# Reading a nanobody interface, mutation by mutation

The target is an SMc04008-like domain-containing protein from Alphaproteobacteria, possibly a single domain of it.

Target sequence: MTPEIDDKTAAAAFRRLIKHLQHRTDAQNVDLMGLAGFCRNCLGDWVSEASSGTLDREAARHAVYGMPYAEFKARYQQPATAEQLARMDASVAKNRHREELLDEALDESFPASDPPSMTEPGSKD

Starting nanobody: EVQLVESGGGLVRAGGSLRLSCAASLRTFGLRLYDFGWFRQDPGKEREFVAAIGGFTGFKSYPDSVKGRFTISKDNARNAVYLQMNNLKPEDTAVYYCAVELNFGGSERPFDYWGQGTQVTVSS

Backbone model:
């Protein structure tokens, strides 16, 4: 059984996380992607989504980076190497595989409830 | 290098719909690793942000001026990004540009590569 983290605790922990990432300007987004399948821009998108769009894309990024993203990009972001890109590709492939398994499970959870609008015979994967 | 070609512009009556397409020629990664955007511009004015889609997250962003009327989407199999424009108004008349942002390199700009544009004209 997974312990519940209330909203106030989650918000404080998240604020600590983004402060840490703001301090670690040496950690390139391509390396975060390669290691864990997300980066600061992903966090920005998730923040904007959670706000129901009241923080737009640039405002959400500004909150995550602690500065406008264009400024962070100019000051700290380095061109990716071939090795970094290869690790990122492999990592992103793991994200897609996991997402496909989740989608397949949801389809099986509703096998007859919808008309065959999804409806490729053998639509799996 | 990324090449972007817009199509689908034209003349349409107010209240009508139009679907713009952006064909992307991507060298190493599919659409999932780039953010895409649509912008529009009247002559003599600055480009106005119209829509963006997060390449990895799929999250869609719009300004209030088009929210509820315009929808950005992508088709990874066709390497295409779309802008569905409904309930068009004369003030939507502009040249529309597709743009892409590299998340792990590139320039000081928020979007690094741009298409040539396609004209949309909405008549009363």
């Amino acid at each position: 059984m997974t312990p519940e983290i209330d909203d106030k605790t989650a918000a404080a922990a998240f604020r600590r996380l983004i402060k840490h990432l703001q301090h670690r300007t040496d950690a390139q987004n391509v390396d975060l992607m390669g290691l864990a399948g997300f980066c600061r821009n992903c966090l920005g998108d998730w923040v904007s989504e959670a706000s129901s769009g009241t923080l737009d894309r640039e405002a959400a990024r500004h909150a995550v980076y602690g500065m406008p993203y264009a400024e962070f990009k100019a000051r700290y972001q380095q061109p990716a190497t071939a090795e970094q890109l290869a690790r990122m590709d492999a990592s992103v492939a793991k994200n897609r595989h996991r997402e496909e398994l989740l989608d397949e499970a949801l389809d099986e959870s509703f096998p007859a409830s919808d008309p065959p609008s999804m409806t490729e015979p053998g639509s799996k994967d | 290098e990324v090449q972007l070609v817009e199509s689908g512009g034209g003349l349409v009556r107010a209240g009508g719909s139009l679907r713009l397409s952006c064909a992307a020629s991507l060298r190493t990664f599919g659409l999932r690793l780039y953010d895409f955007g649509w912008f529009r511009q009247d002559p003599g004015k600055e480009r106005e942000f119209v829509a963006a889609i997060g390449g990895f997250t799929g999250f869609k962003s719009y300004p209030d001026s088009v929210k509820g009327r315009f929808t950005i989407s992508k088709d990874n199999a066709r390497n295409a990004v779309y802008l569905q424009m409904n309930n068009l108004k004369p003030e939507d008349t502009a040249v529309y540009y597709c743009a892409v942002e590299l998340n792990f390199g590139g320039s000081e700009r928020p979007f690094d590569y741009w298409g040539q544009g396609t004209q949309v004209t909405v008549s009363s």

The nanobody sets its three binding loops, CDR1 to CDR3, against a largely helical surface. Its Phe29, Leu33 and Phe104 lie on a hydrophobic stretch that includes the target's Leu85, Met88 and Val92, while its Asp35 and Glu101 form salt bridges with the target's Arg57 and Arg61.

All structures are modeled, and every binding outcome is a prediction from those models, not a measurement. Each candidate is compared with the baseline, the best design so far. Mutations are always in the nanobody, and numbering runs sequentially along each chain.

## Charged and hydrophobic contacts in CDR1 and CDR3

What follows from Asp35 to Tyr with Phe104 to Met? Asp35 pairs with the target's Arg57 and Arg61, and Phe104 rests on its Val30, Leu85 and Met88.

Prediction: binding is weaker, and the model cannot place the nanobody reliably. Losing either the charge or the ring could be responsible.

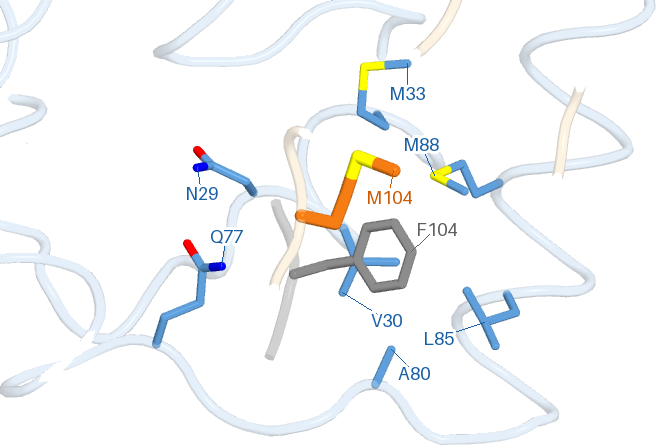
Phe104 to Met near the target's Val30, Leu85 and Met88, with the old side chain gray, the new one orange and target residues blue. Each close-up shows one of several predicted models, with close polar atoms joined by dashes; some don't hold up in repeat predictions, and the text doesn't count them.

How about Arg32 to Asp with Pro110 to Val? Arg32 lies against the target's Arg96, positive against positive, and Pro110 grazes its Lys73.

Prediction: affinity rises, making this the baseline. The nanobody shifts, and Asp32 forms a salt bridge with Arg96. Val110 meets the target's Tyr69 and Ala70 and makes a backbone hydrogen bond to Lys73. Both the charge reversal and the added packing may help.

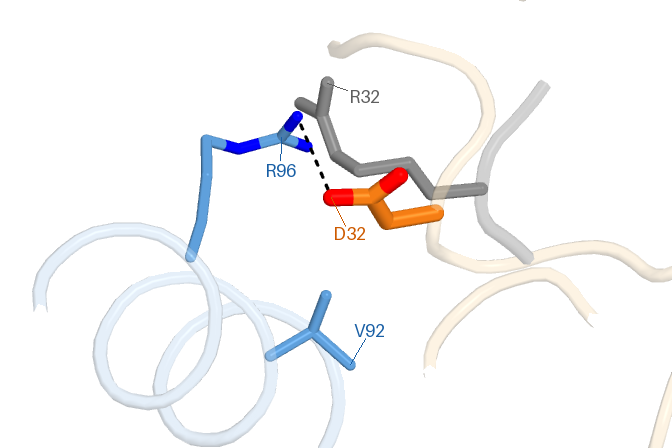
Arg32 to Asp beside the target's Val92 and Arg96.

## Around the nanobody's Phe59 and Phe104

What do Ala52 to Val and Phe59 to Asp do? Ala52 now touches the target's Arg57, and Phe59 covers its Asp45, Ser48 and Glu49.

Prediction: this candidate comes out far behind, with no dependable pose. Aspartate may be repelled by the acidic neighbors, and valine may crowd Arg57.

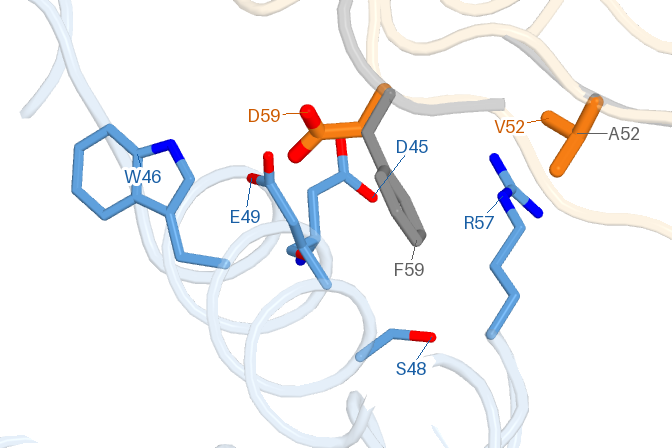
Phe59 to Asp and Ala52 to Val, overlaid on the baseline pose near the target's Asp45, Glu49 and Arg57.

And Glu101 to Pro with Phe104 to Tyr? Glu101 bridges to the target's Arg57 and Arg61, while Phe104 contacts its Val30, Ala80, Leu85 and Met88.

Prediction: affinity falls sharply, and placement is uncertain. Proline removes the charge and tyrosine brings a hydroxyl to a greasy site; either might be costly.

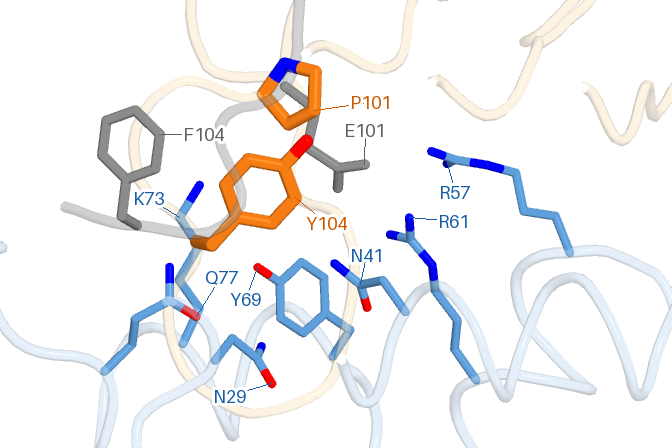
Glu101 to Pro and Phe104 to Tyr, overlaid on the baseline pose near the target's Arg57, Arg61 and Asn29.

What about Phe59 to Leu with Phe104 to Leu? The first ring sits on the target's Asp45, Ser48 and Glu49, the second by its Leu85 and Met88.

Prediction: binding is much weaker, and no convincing complex emerges. Leucine is still hydrophobic, so size or flat shape may matter at one or both sites.

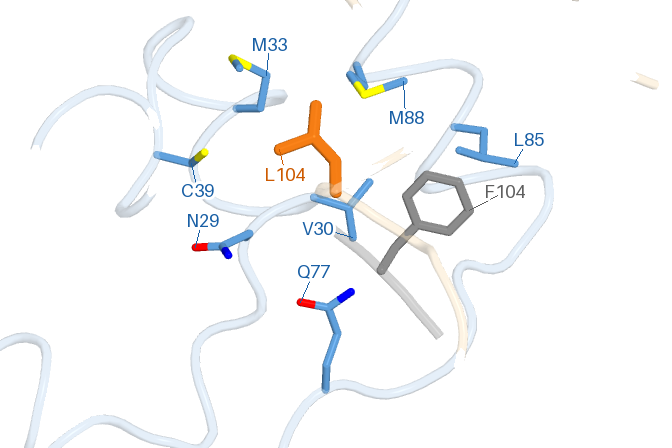
Phe104 to Leu among the target's Val30, Leu85 and Met88.

How does Phe59 to Asp fare alongside Ser107 to Thr? Phe59 spans the target's Asp45 and Glu49; Ser107 only brushes its Lys73.

Prediction: far behind, without a trustworthy pose. Asp59 is shared with an earlier large drop, which casts suspicion on it without clearing Thr107.

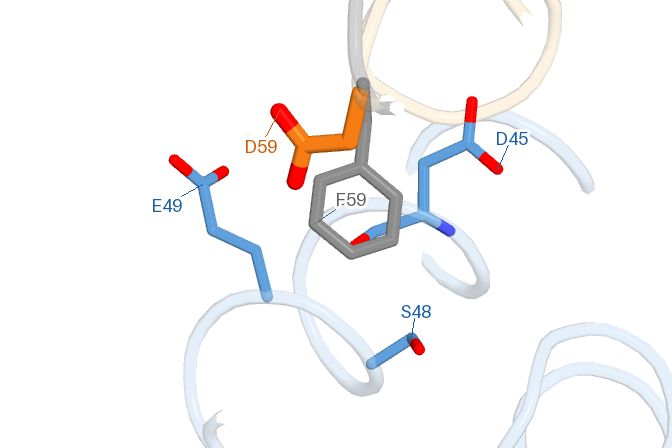
Phe59 to Asp, overlaid on the baseline pose near the target's Asp45, Ser48 and Glu49.

## CDR3 along the target's Lys73

What comes of Gly105 to Tyr with Val110 to Phe? Gly105 makes a backbone hydrogen bond to the target's Gln77, and Val110 engages its Tyr69, Ala70 and Lys73.

Prediction: affinity falls. Tyr105 keeps the Gln77 bond, but Phe110 retains only Ala70. The pose moves, and the nanobody's Phe104 leaves the target's Leu85 for its Asn29 and Met33. The added bulk may displace the loop.

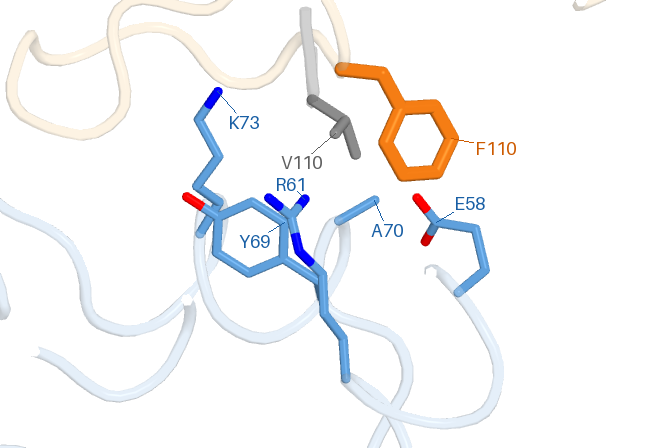
Val110 to Phe near the target's Tyr69, Ala70 and Lys73.

And Arg109 to Glu with Val110 to Trp? Both original residues form backbone hydrogen bonds with the target's Lys73, and Val110 also lies on its Tyr69 and Ala70.

Prediction: this pair comes out behind. Glu109 preserves its bond, whereas Trp110 gives up valine's contacts to pack and hydrogen bond with the target's Glu58. Large rings seem to fit valine's spot poorly.

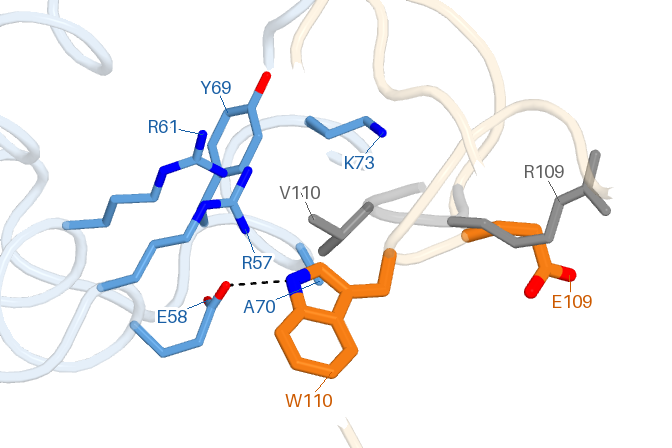
Arg109 to Glu and Val110 to Trp near the target's Glu58, Tyr69 and Lys73.

What happens with Glu101 to Tyr and Asp112 to Gln? Glu101 pairs with the target's Arg57 and Arg61, and Asp112 with its Lys73.

Prediction: binding is far weaker, and the pose is unresolved. Neutral side chains cannot form those salt bridges, a likely explanation.

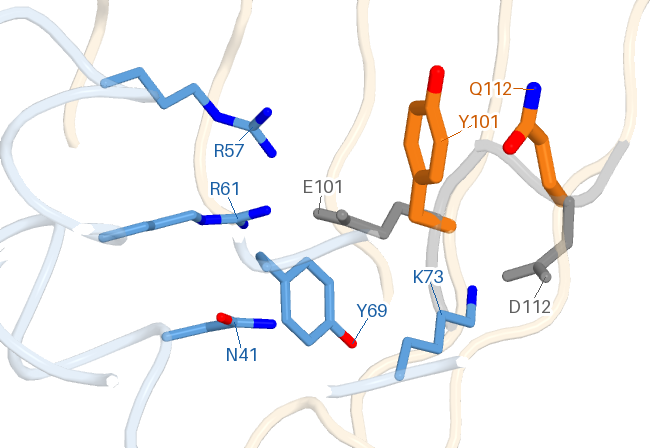
Glu101 to Tyr and Asp112 to Gln, overlaid on the baseline pose near the target's Arg57, Arg61 and Lys73.

How about Leu102 to Tyr with Glu108 to Leu? Leu102 skims the target's Tyr69, Lys73 and Gln77, and Glu108 its Ala70 and Ala74.

Prediction: affinity drops steeply, with no reliable placement. Such light contacts do not explain the loss.

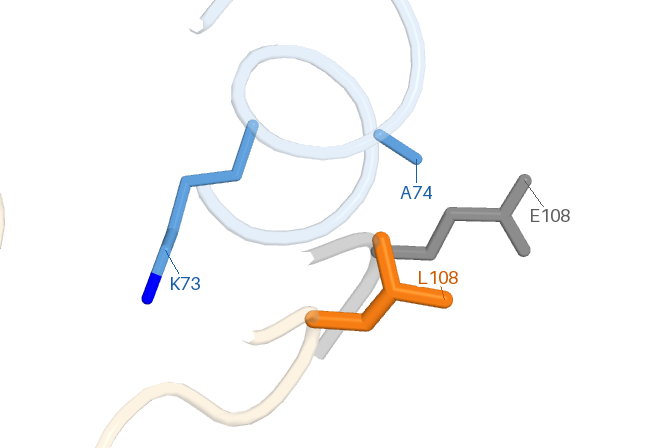
Glu108 to Leu beside the target's Lys73 and Ala74.

## CDR2 at the target's Asp45 and Glu49

What do Phe59 to Tyr and Asp112 to Arg bring? Phe59 lies across the target's Asp45, Ser48 and Glu49, and Asp112 pairs with its Lys73.

Prediction: the candidate lands far behind, its pose uncertain. Arginine may repel Lys73, so the tyrosine cannot be judged separately.

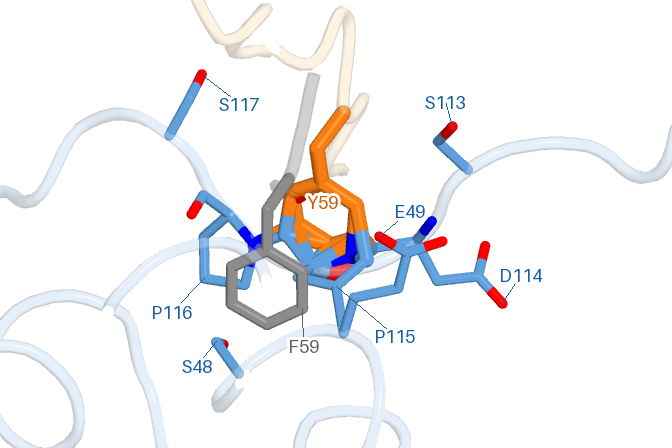
Phe59 to Tyr near the target's Ser48 and Glu49.

And Phe59 to Arg with Ser107 to Asp? Phe59 faces the target's acidic Asp45 and Glu49, while Ser107 barely reaches its Lys73.

Prediction: binding is much weaker, with no credible pose. Both new charges look complementary, but perhaps neither compensates for the ring's packing.

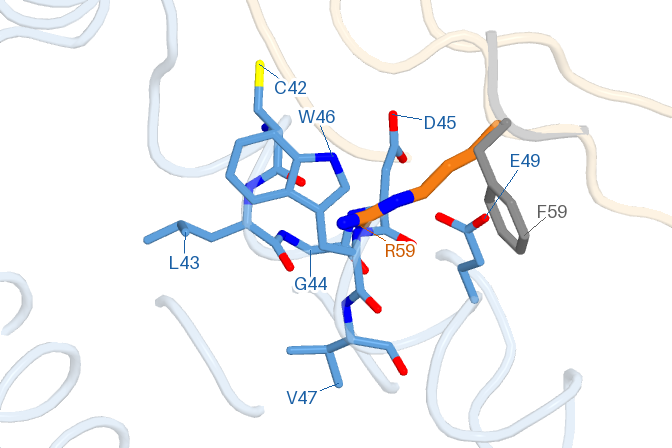
Phe59 to Arg, overlaid on the baseline pose near the target's Asp45, Trp46 and Glu49.

What if Phe59 to Arg accompanies Gly30 to Ser? Phe59 covers the same acidic patch, and Gly30 has no consistent target contact.

Prediction: a large fall in affinity, again without a settled pose. Every Phe59 replacement has accompanied a steep loss, suggesting that phenylalanine itself matters, though none is tested alone.

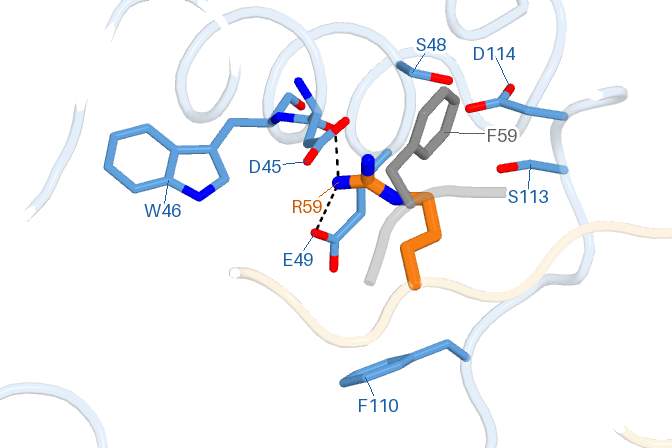
Phe59 to Arg near the target's Asp45, Ser48 and Glu49.

## Around the target's Met33 and Met88

How do Leu33 to Ile and Gly106 to Pro fare? Leu33 touches the target's Met88 and Val92, and Gly106 hovers by its Gln77, Gln78 and Pro79.

Prediction: binding is stronger, and both mutations join the baseline. Ile33 contacts the target's Met88 and Asp89, while Pro106 settles onto the residues glycine only grazed. Proline may also stiffen the loop, but the two mutations cannot be separated.

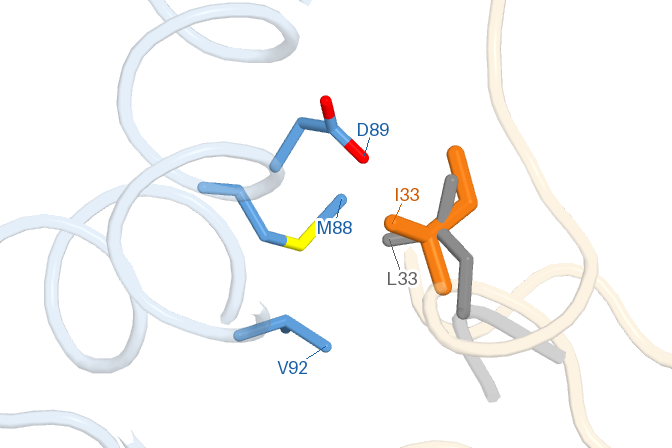
Leu33 to Ile beside the target's Met88, Asp89 and Val92.

What about Phe56 to Leu with Ser107 to Gly? Phe56 now sits on the target's Met33, Cys42, Met88 and Val92. Ser107 leans on its Lys73 and shares a backbone hydrogen bond with its Ala74.

Prediction: this candidate comes out far ahead and becomes the baseline. Leu56 keeps the ring's partners except Met88, and Gly107 makes only glancing contact. Elsewhere, the nanobody's Phe29, Ile33 and Asn103 newly reach the target's Met88, Met33 and Asn29, respectively. Smaller side chains may let these neighbors seat better.

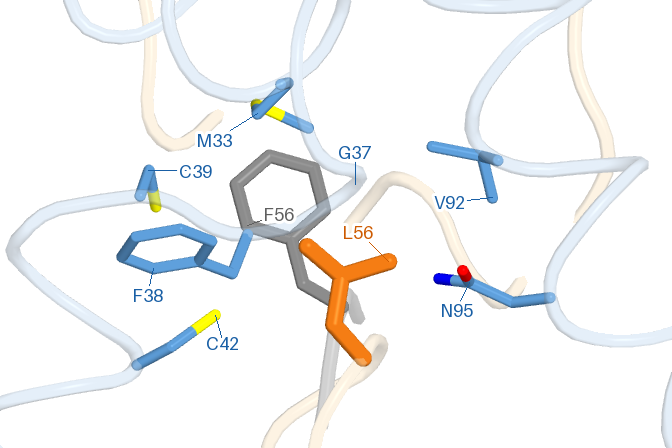
Phe56 to Leu among the target's Met33, Cys42 and Val92.

What follows from Phe29 to Leu with Asn103 to Leu? Phe29 contacts the target's Leu85, Met88 and Asp89, and Asn103 hydrogen bonds with its Asn29 and Asn41.

Prediction: affinity falls. Leu29 retains only Asp89. Leu103 rests on the target's Met33, Cys39 and Asn41 but loses the hydrogen bonds. Either loss could outweigh the new packing.

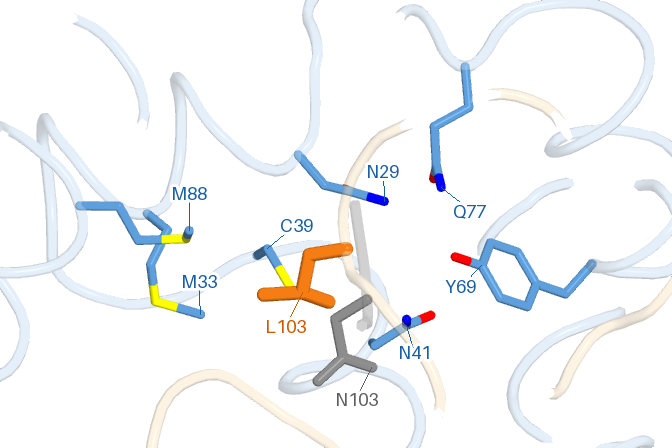
Asn103 to Leu near the target's Asn29, Met33, Cys39 and Asn41.

And Phe29 to Tyr with Arg109 to Phe? Phe29 lies on the target's Leu85, Met88 and Asp89, and Arg109 makes a backbone hydrogen bond to its Lys73.

Prediction: binding is about the same, so the baseline stays. Tyr29 keeps Leu85 and Asp89, and Phe109 keeps the bond, which apparently does not depend on arginine's side chain.

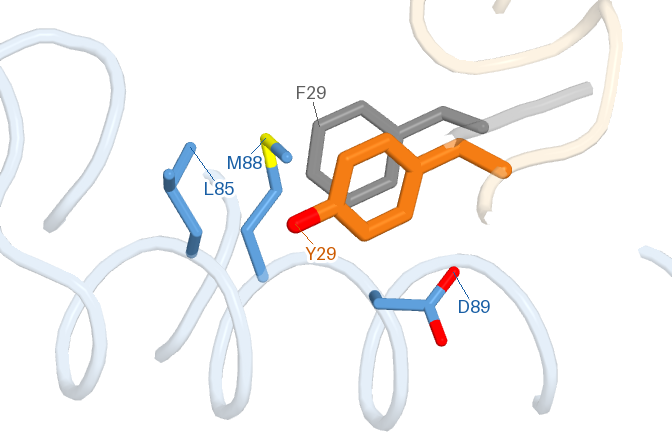
Phe29 to Tyr beside the target's Leu85, Met88 and Asp89.

## The whole interface

The best design carries Arg32 to Asp, Leu33 to Ile, Phe56 to Leu, Gly106 to Pro, Ser107 to Gly and Pro110 to Val. Its predicted binding is far stronger than the starting design's, and its modeled interface is confident.

Final sequence: EVQLVESGGGLVRAGGSLRLSCAASLRTFGLDIYDFGWFRQDPGKEREFVAAIGGLTGFKSYPDSVKGRFTISKDNARNAVYLQMNNLKPEDTAVYYCAVELNFGPGERVFDYWGQGTQVTVSS

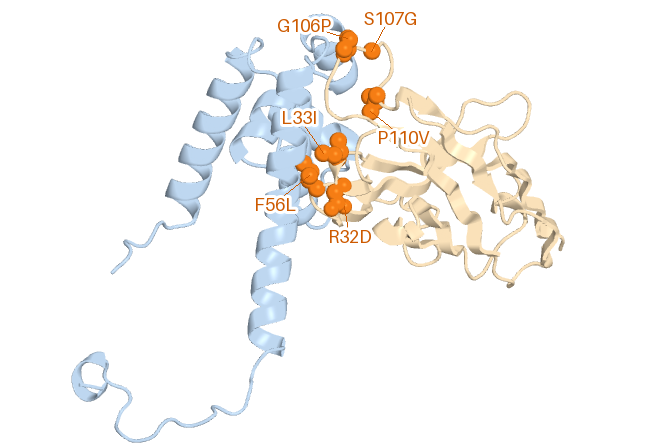
The final complex, with the target pale blue, the nanobody pale orange and side chains that differ from the start as orange spheres.

## What this target wants

Because mutations come in pairs, preferences at single positions are inferences. The predictions favor keeping the nanobody's Phe59 over the target's Asp45, Ser48 and Glu49, its Phe104 against Val30, Leu85 and Met88, and an aromatic ring at its position 29. They also favor acidic nanobody residues at 35 and 101, facing the target's Arg57 and Arg61, and at 112, facing Lys73. The nanobody's Asn103 supplies hydrogen bonds worth preserving.

Elsewhere on the nanobody, the models prefer moderate hydrophobic side chains (Ile33, Leu56 and Val110) and Pro106 followed by Gly107. Aspartate looks preferable to arginine at 32, although its salt bridge is not among the final design's contacts. The predictions argue against large rings at 110, replacing Phe59 or Phe104, and removing the acids that meet the target's basic patch.